User: This site on fungal CipC protein mixes charged and polar side chains with an exposed hydrophobic patch. How can an antibody Fv satisfy both?

Target: MGFFENFSSHAEAHEEVMNAPHKASLSHELIAGAAAYEAAKAYEDHVQRNGKPESHAKAKEILAGFAGAFTDRIIETKGLDFIDREKVKRQAHEHAEDALGREY

Starting Fv: VH: QVQLVQSGAEVKKPGASVKVSCKASGYNFTNSSINWVRQATGQGLEWMGWINGYNGGTGYAQKFQGRVTMTRNTSISTAYMELSSLRSEDTAVYYCARKNPDSLSDSFAYWGQGTTVTVSS VL: QSVLTQPPSVSAAPGQKVTISCSGSSSNIGRSFVSWYQQLPGTAPKLLIYDNNKRPSGIPDRFSGSKSGTSATLGITGLQTGDEADYYCGTRDYSLGDANVFGGGTKLTVL

Predicted starting complex, target first:
Amino acid sequence: MGFFENFSSHAEAHEEVMNAPHKASLSHELIAGAAAYEAAKAYEDHVQRNGKPESHAKAKEILAGFAGAFTDRIIETKGLDFIDREKVKRQAHEHAEDALGREY
Amino acid sequence: QVQLVQSGAEVKKPGASVKVSCKASGYNFTNSSINWVRQATGQGLEWMGWINGYNGGTGYAQKFQGRVTMTRNTSISTAYMELSSLRSEDTAVYYCARKNPDSLSDSFAYWGQGTTVTVSS
Amino acid sequence: QSVLTQPPSVSAAPGQKVTISCSGSSSNIGRSFVSWYQQLPGTAPKLLIYDNNKRPSGIPDRFSGSKSGTSATLGITGLQTGDEADYYCGTRDYSLGDANVFGGGTKLTVL
């Protein structure tokens, strides 16, 4: 849970994005923050259920997978056709990875 | 290479308990969880819960809260599922399964051979 | 009943195509990733599809998966008599204490 406790600022981004209407004008950073929040929560649940990954590299791979999937879901459900998916995915992964790096 | 080998069939009377073992090999047991799924004859799959191989943390399906206990012994890479206060409707094949390490959510890529538990009065 | 609804049975001739549906809700398929399992008679389930549409190594590409909204679909092309089995969808359900749930199963008959 320490991982999540250091990540509360992205919880606000997540709430704003989830409450946004279809086709809302959302910034790349806001979308990335929301996806990072979901990725961090999914990672904490993954560790709870499955154990800590074998290495920092494996943990980053899992976080990248979650960050990418949640970015795609946000873009698709909110109809954000013109967002640079790859930029947002990279930003989301970086946000989640910063918190993770402090544990290794 | 990953293998999950379960203990043999059990016959129990109502009110008894049963403890099924699941010995894992071919991966680092402490970096993964074991899930338990049962299947009554001619019925579908029913998830029971998970146990974390490293720290022994558990999560149980609501239906089994208070009757199921999952444990593990890391030195022999073995998980256990104990179901108490058995009833005839607990008659089923009990599987252990390991999460697909490539999956983002819980999907079960590796399964034990199953353990038949028969509860008859 | 199961929170994931599947047709109880489907059938088709060898060489043909079949699809198997899995209907859920916003608390499961709508929020999580779908997996599919094949269970041949007398055997443990075998993972066919994970993360909605990905195949484990060794699963031929005639098996496919997709997800849209709160529903998922398993597709099987080039049906073979060895495909005759029970098929289950599975996912996480966040309304049931973060439990895993399975569909009720679909019996595929190859005629």
């Amino acid at each position: 849970m320490g991982f999540f406790e250091n990540f509360s600022s992205h919880a606000e981004a997540h709430e704003e994005v989830m409450n946004a209407p279809h086709k809302a004008s959302l910034s790349h950073e806001l979308i990335a923050g929301a996806a990072a929040y979901e990725a961090a929560k999914a990672y904490e649940d993954h560790v709870q259920r499955n154990g800590k990954p074998e290495s920092h590299a494996k943990a980053k791979e899992i976080l990248a997978g979650f960050a990418g999937a949640f970015t795609d879901r946000i873009i698709e459900t909110k109809g954000l056709d013109f967002i640079d998916r790859e930029k947002v995915k990279r930003q989301a992964h970086e946000h989640a990875e910063d918190a993770l790096g402090r544990e290794y | 290479q990953v293998q999950l080998v379960q203990s043999g069939a059990e016959v129990k009377k109502p009110g008894a308990s049963v403890k099924v073992s699941c010995k894992a090999s071919g991966y680092n047991f402490t970096n993964s969880s074991i899930n338990w799924v049962r299947q009554a004859t001619g019925q579908g799959l029913e998830w029971m819960g998970w146990i974390n191989g490293y720290n022994g943390g558990t999560g149980y399906a609501q239906k089994f809260q208070g009757r199921v206990t999952m444990t593990r012994n890391t030195s022999i890479s073995t998980a256990y599922m104990e179901l108490s206060s058995l009833r005839s409707e607990d008659t089923a094949v009990y599987y252990c399964a390991r999460k697909n390490p490539d999956s983002l959510s819980d999907s079960f890529a590796y399964w034990g051979q199953g353990t038949t538990v028969t509860v008859s009065s | 009943q199961s929170v994931l609804t599947q047709p109880p049975s489907v059938s088709a001739a060898p060489g043909q195509k079949v699809t198997i549906s899995c209907s859920g809700s916003s608390s499961n398929i709508g929020r999580s990733f779908v997996s599919w399992y094949q269970q041949l008679p007398g055997t443990a389930p075998k993972l066919l599809i994970y993360d909605n549409n990905k195949r484990p190594s060794g699963i031929p590409d005639r098996f496919s998966g997709s997800k849209s909204g709160t529903s998922a679909t398993l597709g099987i092309t080039g049906l073979q008599t060895g495909d005759e089995a029970d098929y289950y969808c599975g996912t996480r359900d966040y309304s049931l204490g973060d439990a895993n749930v399975f569909g009720g199963g679909t019996k595929l008959t190859v005629l």

Advisor: Polar groups need partners to replace the water they lose, while nonpolar surfaces need a close fit. All structures and outcomes here are computed predictions, and real binding may differ. H: and L: mark the antibody's heavy and light chains, target residues have no prefix, and each chain is numbered sequentially.

User: Would a candidate with H:S33R and H:D106G beat the starting design?

Advisor: Probably not; it would fall far short. H:S33 hydrogen-bonds to the R49 backbone, and H:D106 forms a salt bridge with R49. The candidate cannot be placed reliably, perhaps because it adds positive charge near R49 while removing a negative partner.

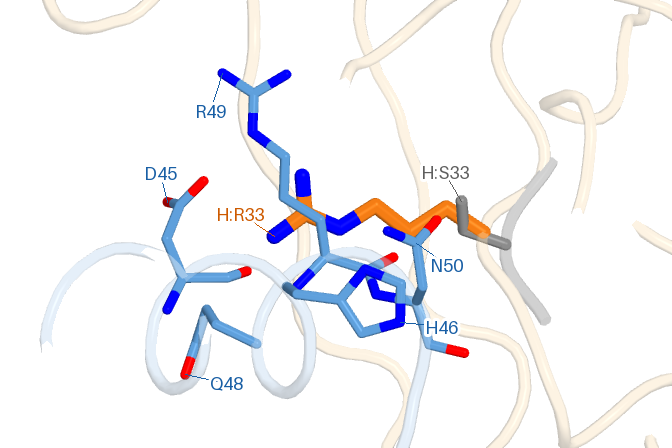
H:S33R is overlaid on the earlier pose near R49 and N50, with the old side chain gray, the new orange and target residues blue. Throughout, dashed lines are the polar contacts of just the one model drawn; the text counts only contacts that most of the models share.

User: How do H:W50E and H:K99T look for binding?

Advisor: Poor; predicted binding deteriorates sharply. H:W50 rests against Q48 and R49, and H:K99 against N50. Smaller side chains plausibly lose that packing, and no dependable arrangement emerges.

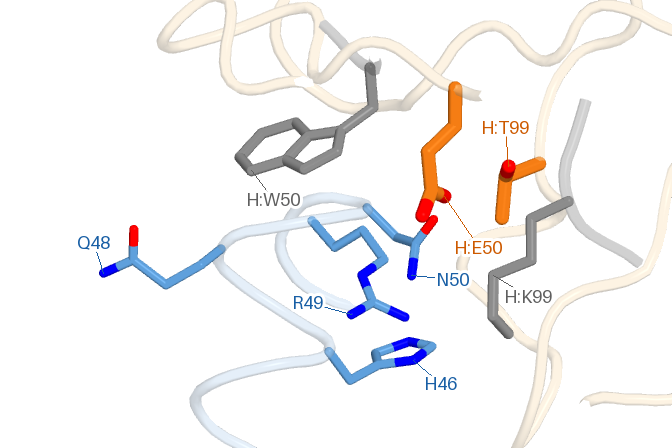
H:W50E and H:K99T appear with Q48, R49 and N50.

User: What do H:N31F, H:D106G and L:N100F do to affinity?

Advisor: They raise predicted affinity, making this the working design. H:N31 only grazes N50 and K52, whereas H:F31 makes a backbone-to-backbone hydrogen bond with K52. H:G106 gives up the R49 salt bridge, and L:F100 loses a faint R49 contact. Elsewhere, H:N55 gains a hydrogen bond to Q48, while H:P101 bonds to H46 through backbone and meets G51. These gains may outweigh the losses, though no single replacement can be credited.

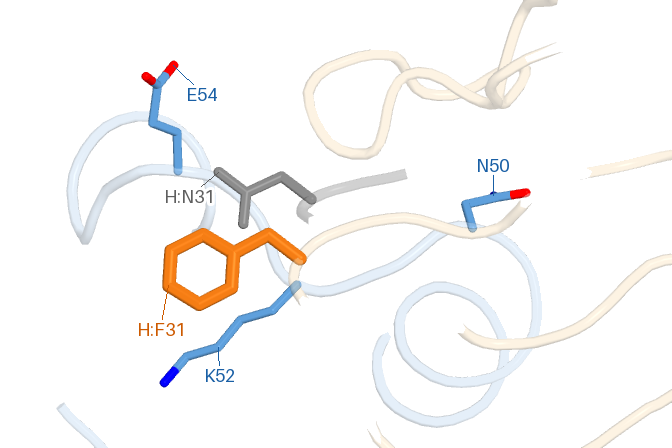
H:N31F appears with N50, K52 and E54.

User: After H:N35I, L:R92G and L:G97M, how well is it expected to bind?

Advisor: Probably far less well. Of the original residues, only L:R92 holds the target steadily, pairing with D45 and lying against R49. Glycine can do neither, which may explain why the docking becomes uncertain.

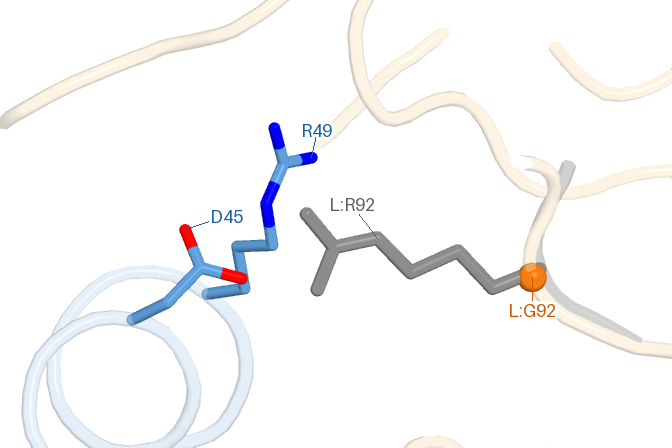
L:R92G is overlaid on the earlier pose near D45 and R49.

User: What is the net effect of H:N52T, H:G106H and L:R92M?

Advisor: A large predicted loss in binding, with no trustworthy placement. H:N52 hydrogen-bonds to the V47 and Q48 backbones, which threonine may not reach. Methionine cannot keep the D45 salt bridge, and histidine might crowd N50.

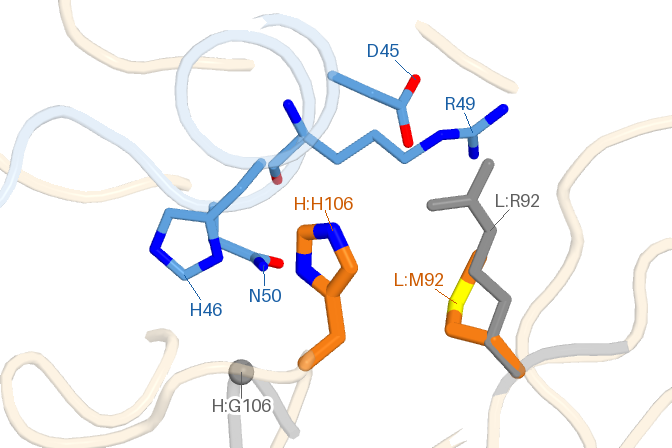
L:R92M and H:G106H are overlaid on the earlier pose near D45, R49 and N50.

User: Would H:W50D, H:L104I and L:R31D beat the working design?

Advisor: Probably not; they would trail it badly. The new contacts are uncertain, but aspartate lacks the broad ring that covers Q48 and R49, and isoleucine reshapes the side chain touching I62, G65 and F66. L:R31D removes a like-charge pairing with R73, evidently without rescuing the combination.

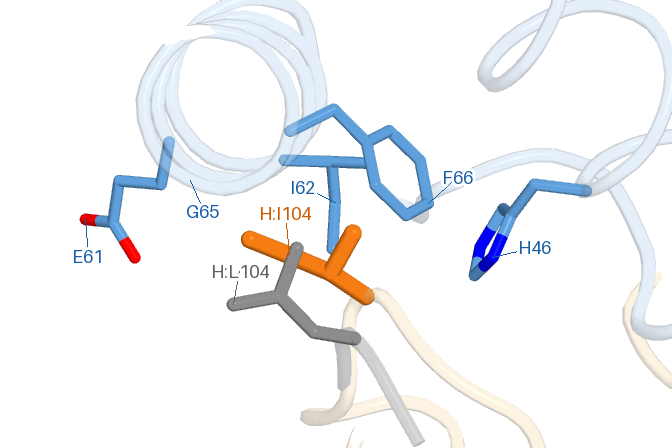
H:L104I is overlaid on the earlier pose near I62, G65 and F66.

User: How does a candidate with H:W50S, H:D102F and H:L104M look?

Advisor: Poor; modelled binding is much weaker, and the antibody docks differently. H:S50 has no lasting contact, H:F102 leaves E54 and K58 for N6 and R102, and H:M104 leaves the hydrophobic patch for S9, H10, G33 and H95. Changing these anchors together seems to cost the original fit.

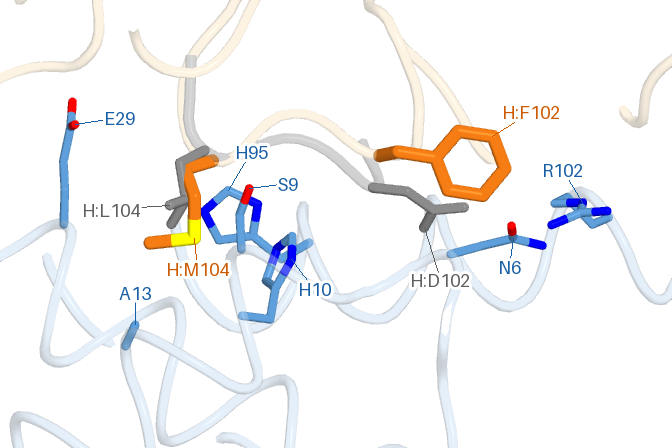
H:L104M and H:D102F appear near N6, S9, H10, H95 and R102, with the earlier binder overlaid on the candidate's pose.

User: What happens to affinity with H:F31A, H:K99E and H:G106K?

Advisor: It is expected to drop steeply, and no convincing complex forms. Alanine could in principle keep the backbone bond to K52, so the charge changes beside N50 may matter more, though they are not isolated here.

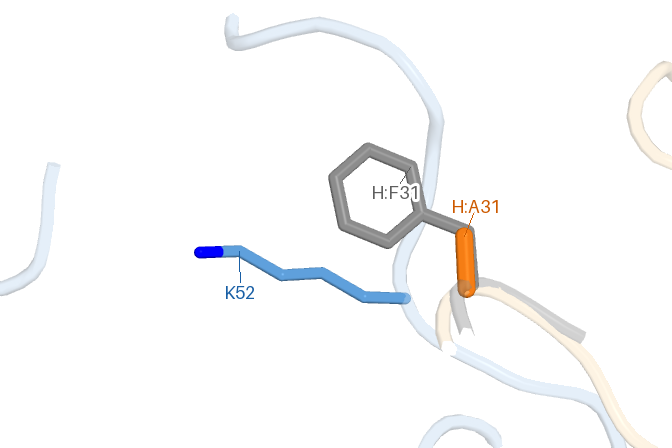
H:F31A is overlaid on the earlier pose near K52.

User: How well is it predicted to bind after H:D102S and H:S103G?

Advisor: Probably much less well, with its position unresolved. H:D102 hydrogen-bonds to the E54 backbone and lies against E54 and K58, while H:S103 just brushes H46 and I62. Serine may be too short to substitute for aspartate, and glycine may loosen the loop.

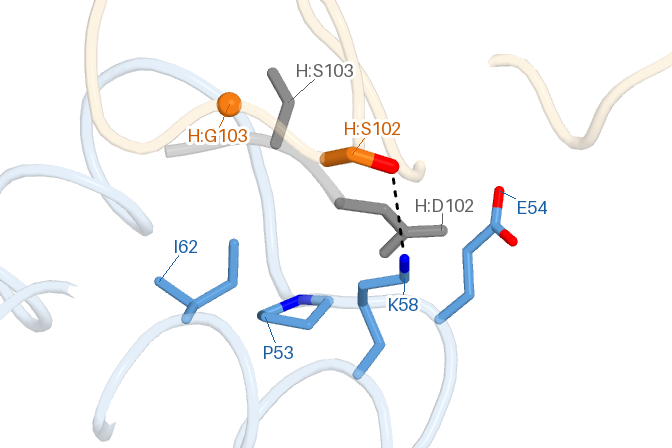
H:D102S and H:S103G appear with E54, K58 and I62.

User: Taken together, what do H:N52Q, H:N55H and L:F33T yield?

Advisor: A heavy net loss in predicted binding. The asparagines hydrogen-bond at V47 and Q48, and L:F33 covers F66 and A69. With no reliable new geometry, misaligned bonds and lost aromatic packing are only plausible explanations.

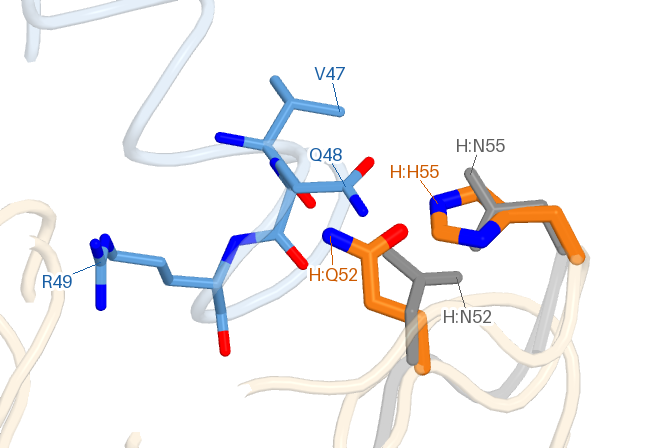
H:N52Q and H:N55H are overlaid on the earlier pose near V47, Q48 and R49.

User: If built, would a candidate with H:F31Y and H:S103V outdo the working design?

Advisor: Most likely, yes, and both replacements carry forward. H:Y31 keeps the backbone bond to K52, and H:V103, like serine, only skims H46 and I62. The contacts do not explain the gain.

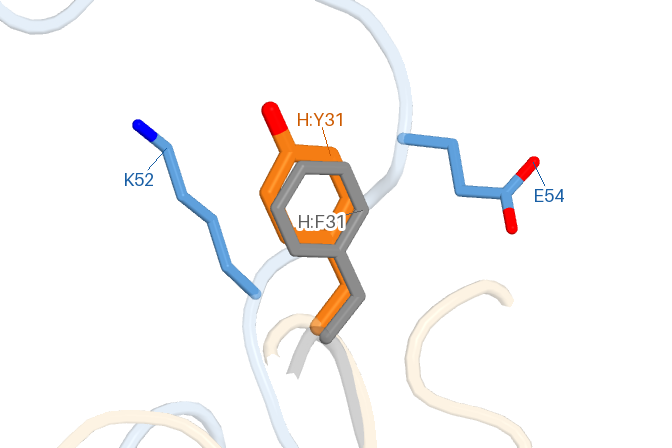
H:F31Y appears with K52 and E54.

User: What is the outlook for H:K99P, H:G106D and L:F100N?

Advisor: Promising: predicted binding improves, and this becomes the working design. H:P99 still touches N50 but lacks lysine's hydrogen bond to it. The restored H:D106 bonds to N50 and regains the R49 salt bridge, while the restored L:N100 hydrogen-bonds to R49. H:S32 and L:D98 add bonds to the same pair, although H:N52 loses its V47 bond. The fuller polar network probably accounts for the improvement.

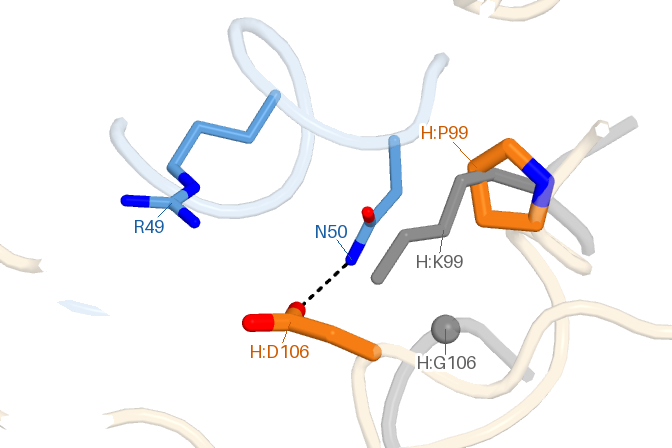
H:K99P and H:G106D appear with R49 and N50.

User: How do H:S33N, H:P99Y and H:D102A affect affinity?

Advisor: They greatly reduce predicted affinity and leave the binding mode unclear. H:S33 and H:P99 fit closely against N50, where larger residues may clash, and alanine cannot offer aspartate's hydrogen bond to the E54 backbone.

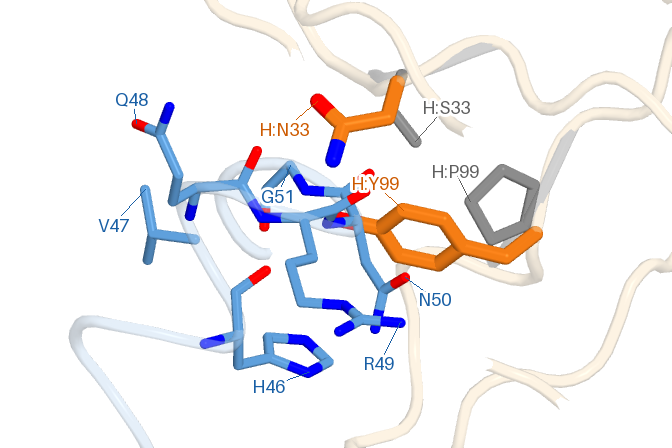
H:S33N and H:P99Y are overlaid on the earlier pose near R49, N50 and G51.

User: With H:D102G, L:G97S and L:N100F, how well is it expected to bind?

Advisor: Probably far worse than before. H:G102 loses the E54 bond, L:F100 loses the R49 bond, and L:S97, like glycine, makes no stable contact. The links from L:R92 to D45 and L:D98 to R49 also disappear. L:N100F occurs in an earlier improved candidate, so suspicion leans toward H:D102G or the combination.

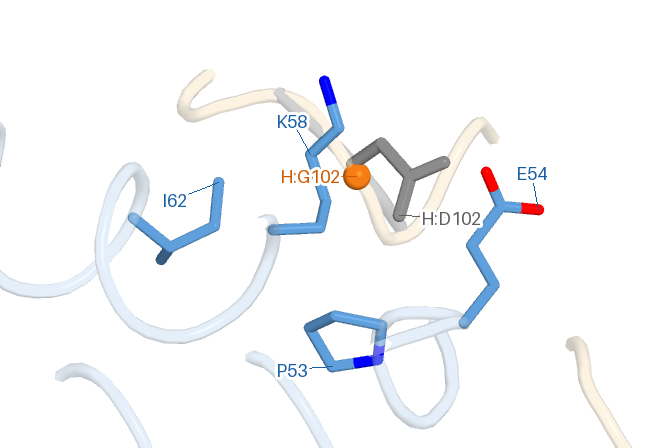
H:D102G appears with E54, K58 and I62.

User: What is the net result of H:N52H, L:D98W and L:N100Y?

Advisor: A large loss in expected binding, without a credible docking. The original residues hydrogen-bond at Q48 and R49, and bulky rings probably fit that polar network poorly.

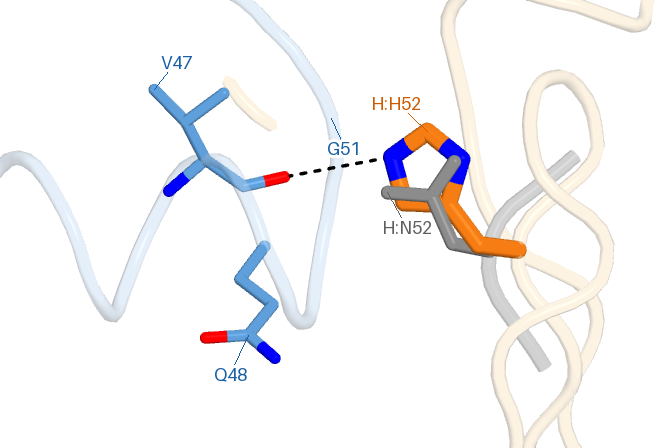
H:N52H appears with V47, Q48 and G51.

User: Is a candidate with H:L104T and L:R92W predicted to beat the working design?

Advisor: No; it is expected to lag far behind. H:T104 keeps F66 but loses I62 and G65. L:W92 still lies against R49 but cannot form the D45 salt bridge, and hydrogen bonds from H:N55, L:D98 and L:N100 vanish. Both packing and polar pairing appear to suffer.

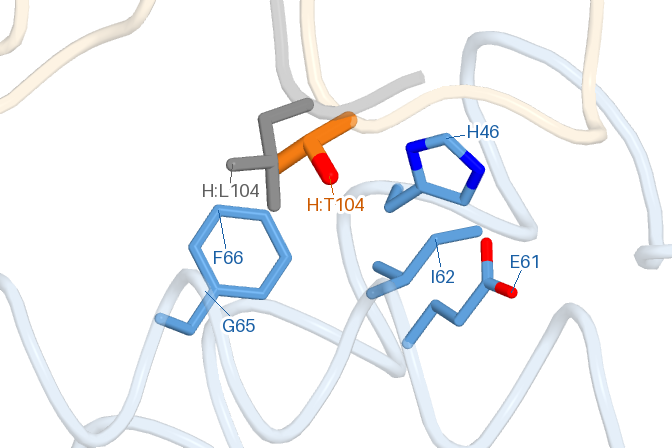
H:L104T appears with I62, G65 and F66.

User: Which design ranks highest, and what does this target want?

Advisor: The working design, differing from the start by H:N31Y, H:K99P and H:S103V, is predicted to bind far better than the start, with a confidently modelled interface.

Its sequence: VH: QVQLVQSGAEVKKPGASVKVSCKASGYNFTYSSINWVRQATGQGLEWMGWINGYNGGTGYAQKFQGRVTMTRNTSISTAYMELSSLRSEDTAVYYCARPNPDVLSDSFAYWGQGTTVTVSS VL: QSVLTQPPSVSAAPGQKVTISCSGSSSNIGRSFVSWYQQLPGTAPKLLIYDNNKRPSGIPDRFSGSKSGTSATLGITGLQTGDEADYYCGTRDYSLGDANVFGGGTKLTVL

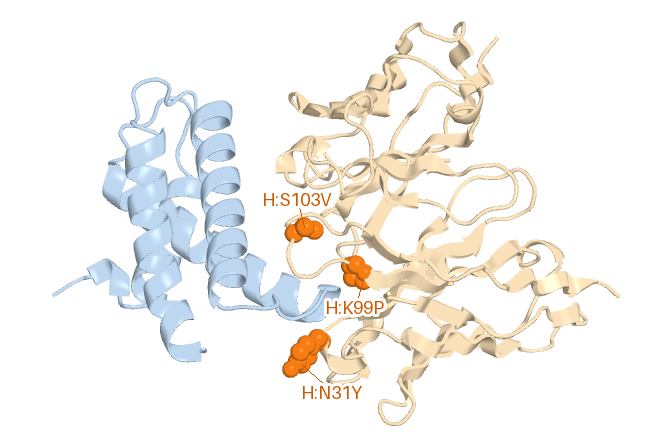
The whole complex shows the target in pale blue and the binder in pale orange, with side chains that differ from the start as orange spheres.

The predictions favor compact polar partners around R49 and N50: H:S32, H:S33, L:N100 and acidic H:D106. They favor asparagines H:N52 and H:N55 at Q48, positive L:R92 opposite D45, and aspartate H:D102 at the E54 backbone. For packing, they favor aromatic H:W50 over Q48 and R49, with hydrophobic H:L104 and L:F33 around F66.

They disfavor crowding the polar network, shrinking the packing residues or removing the charge facing D45. Because every candidate combines replacements, these preferences for individual positions remain inferences.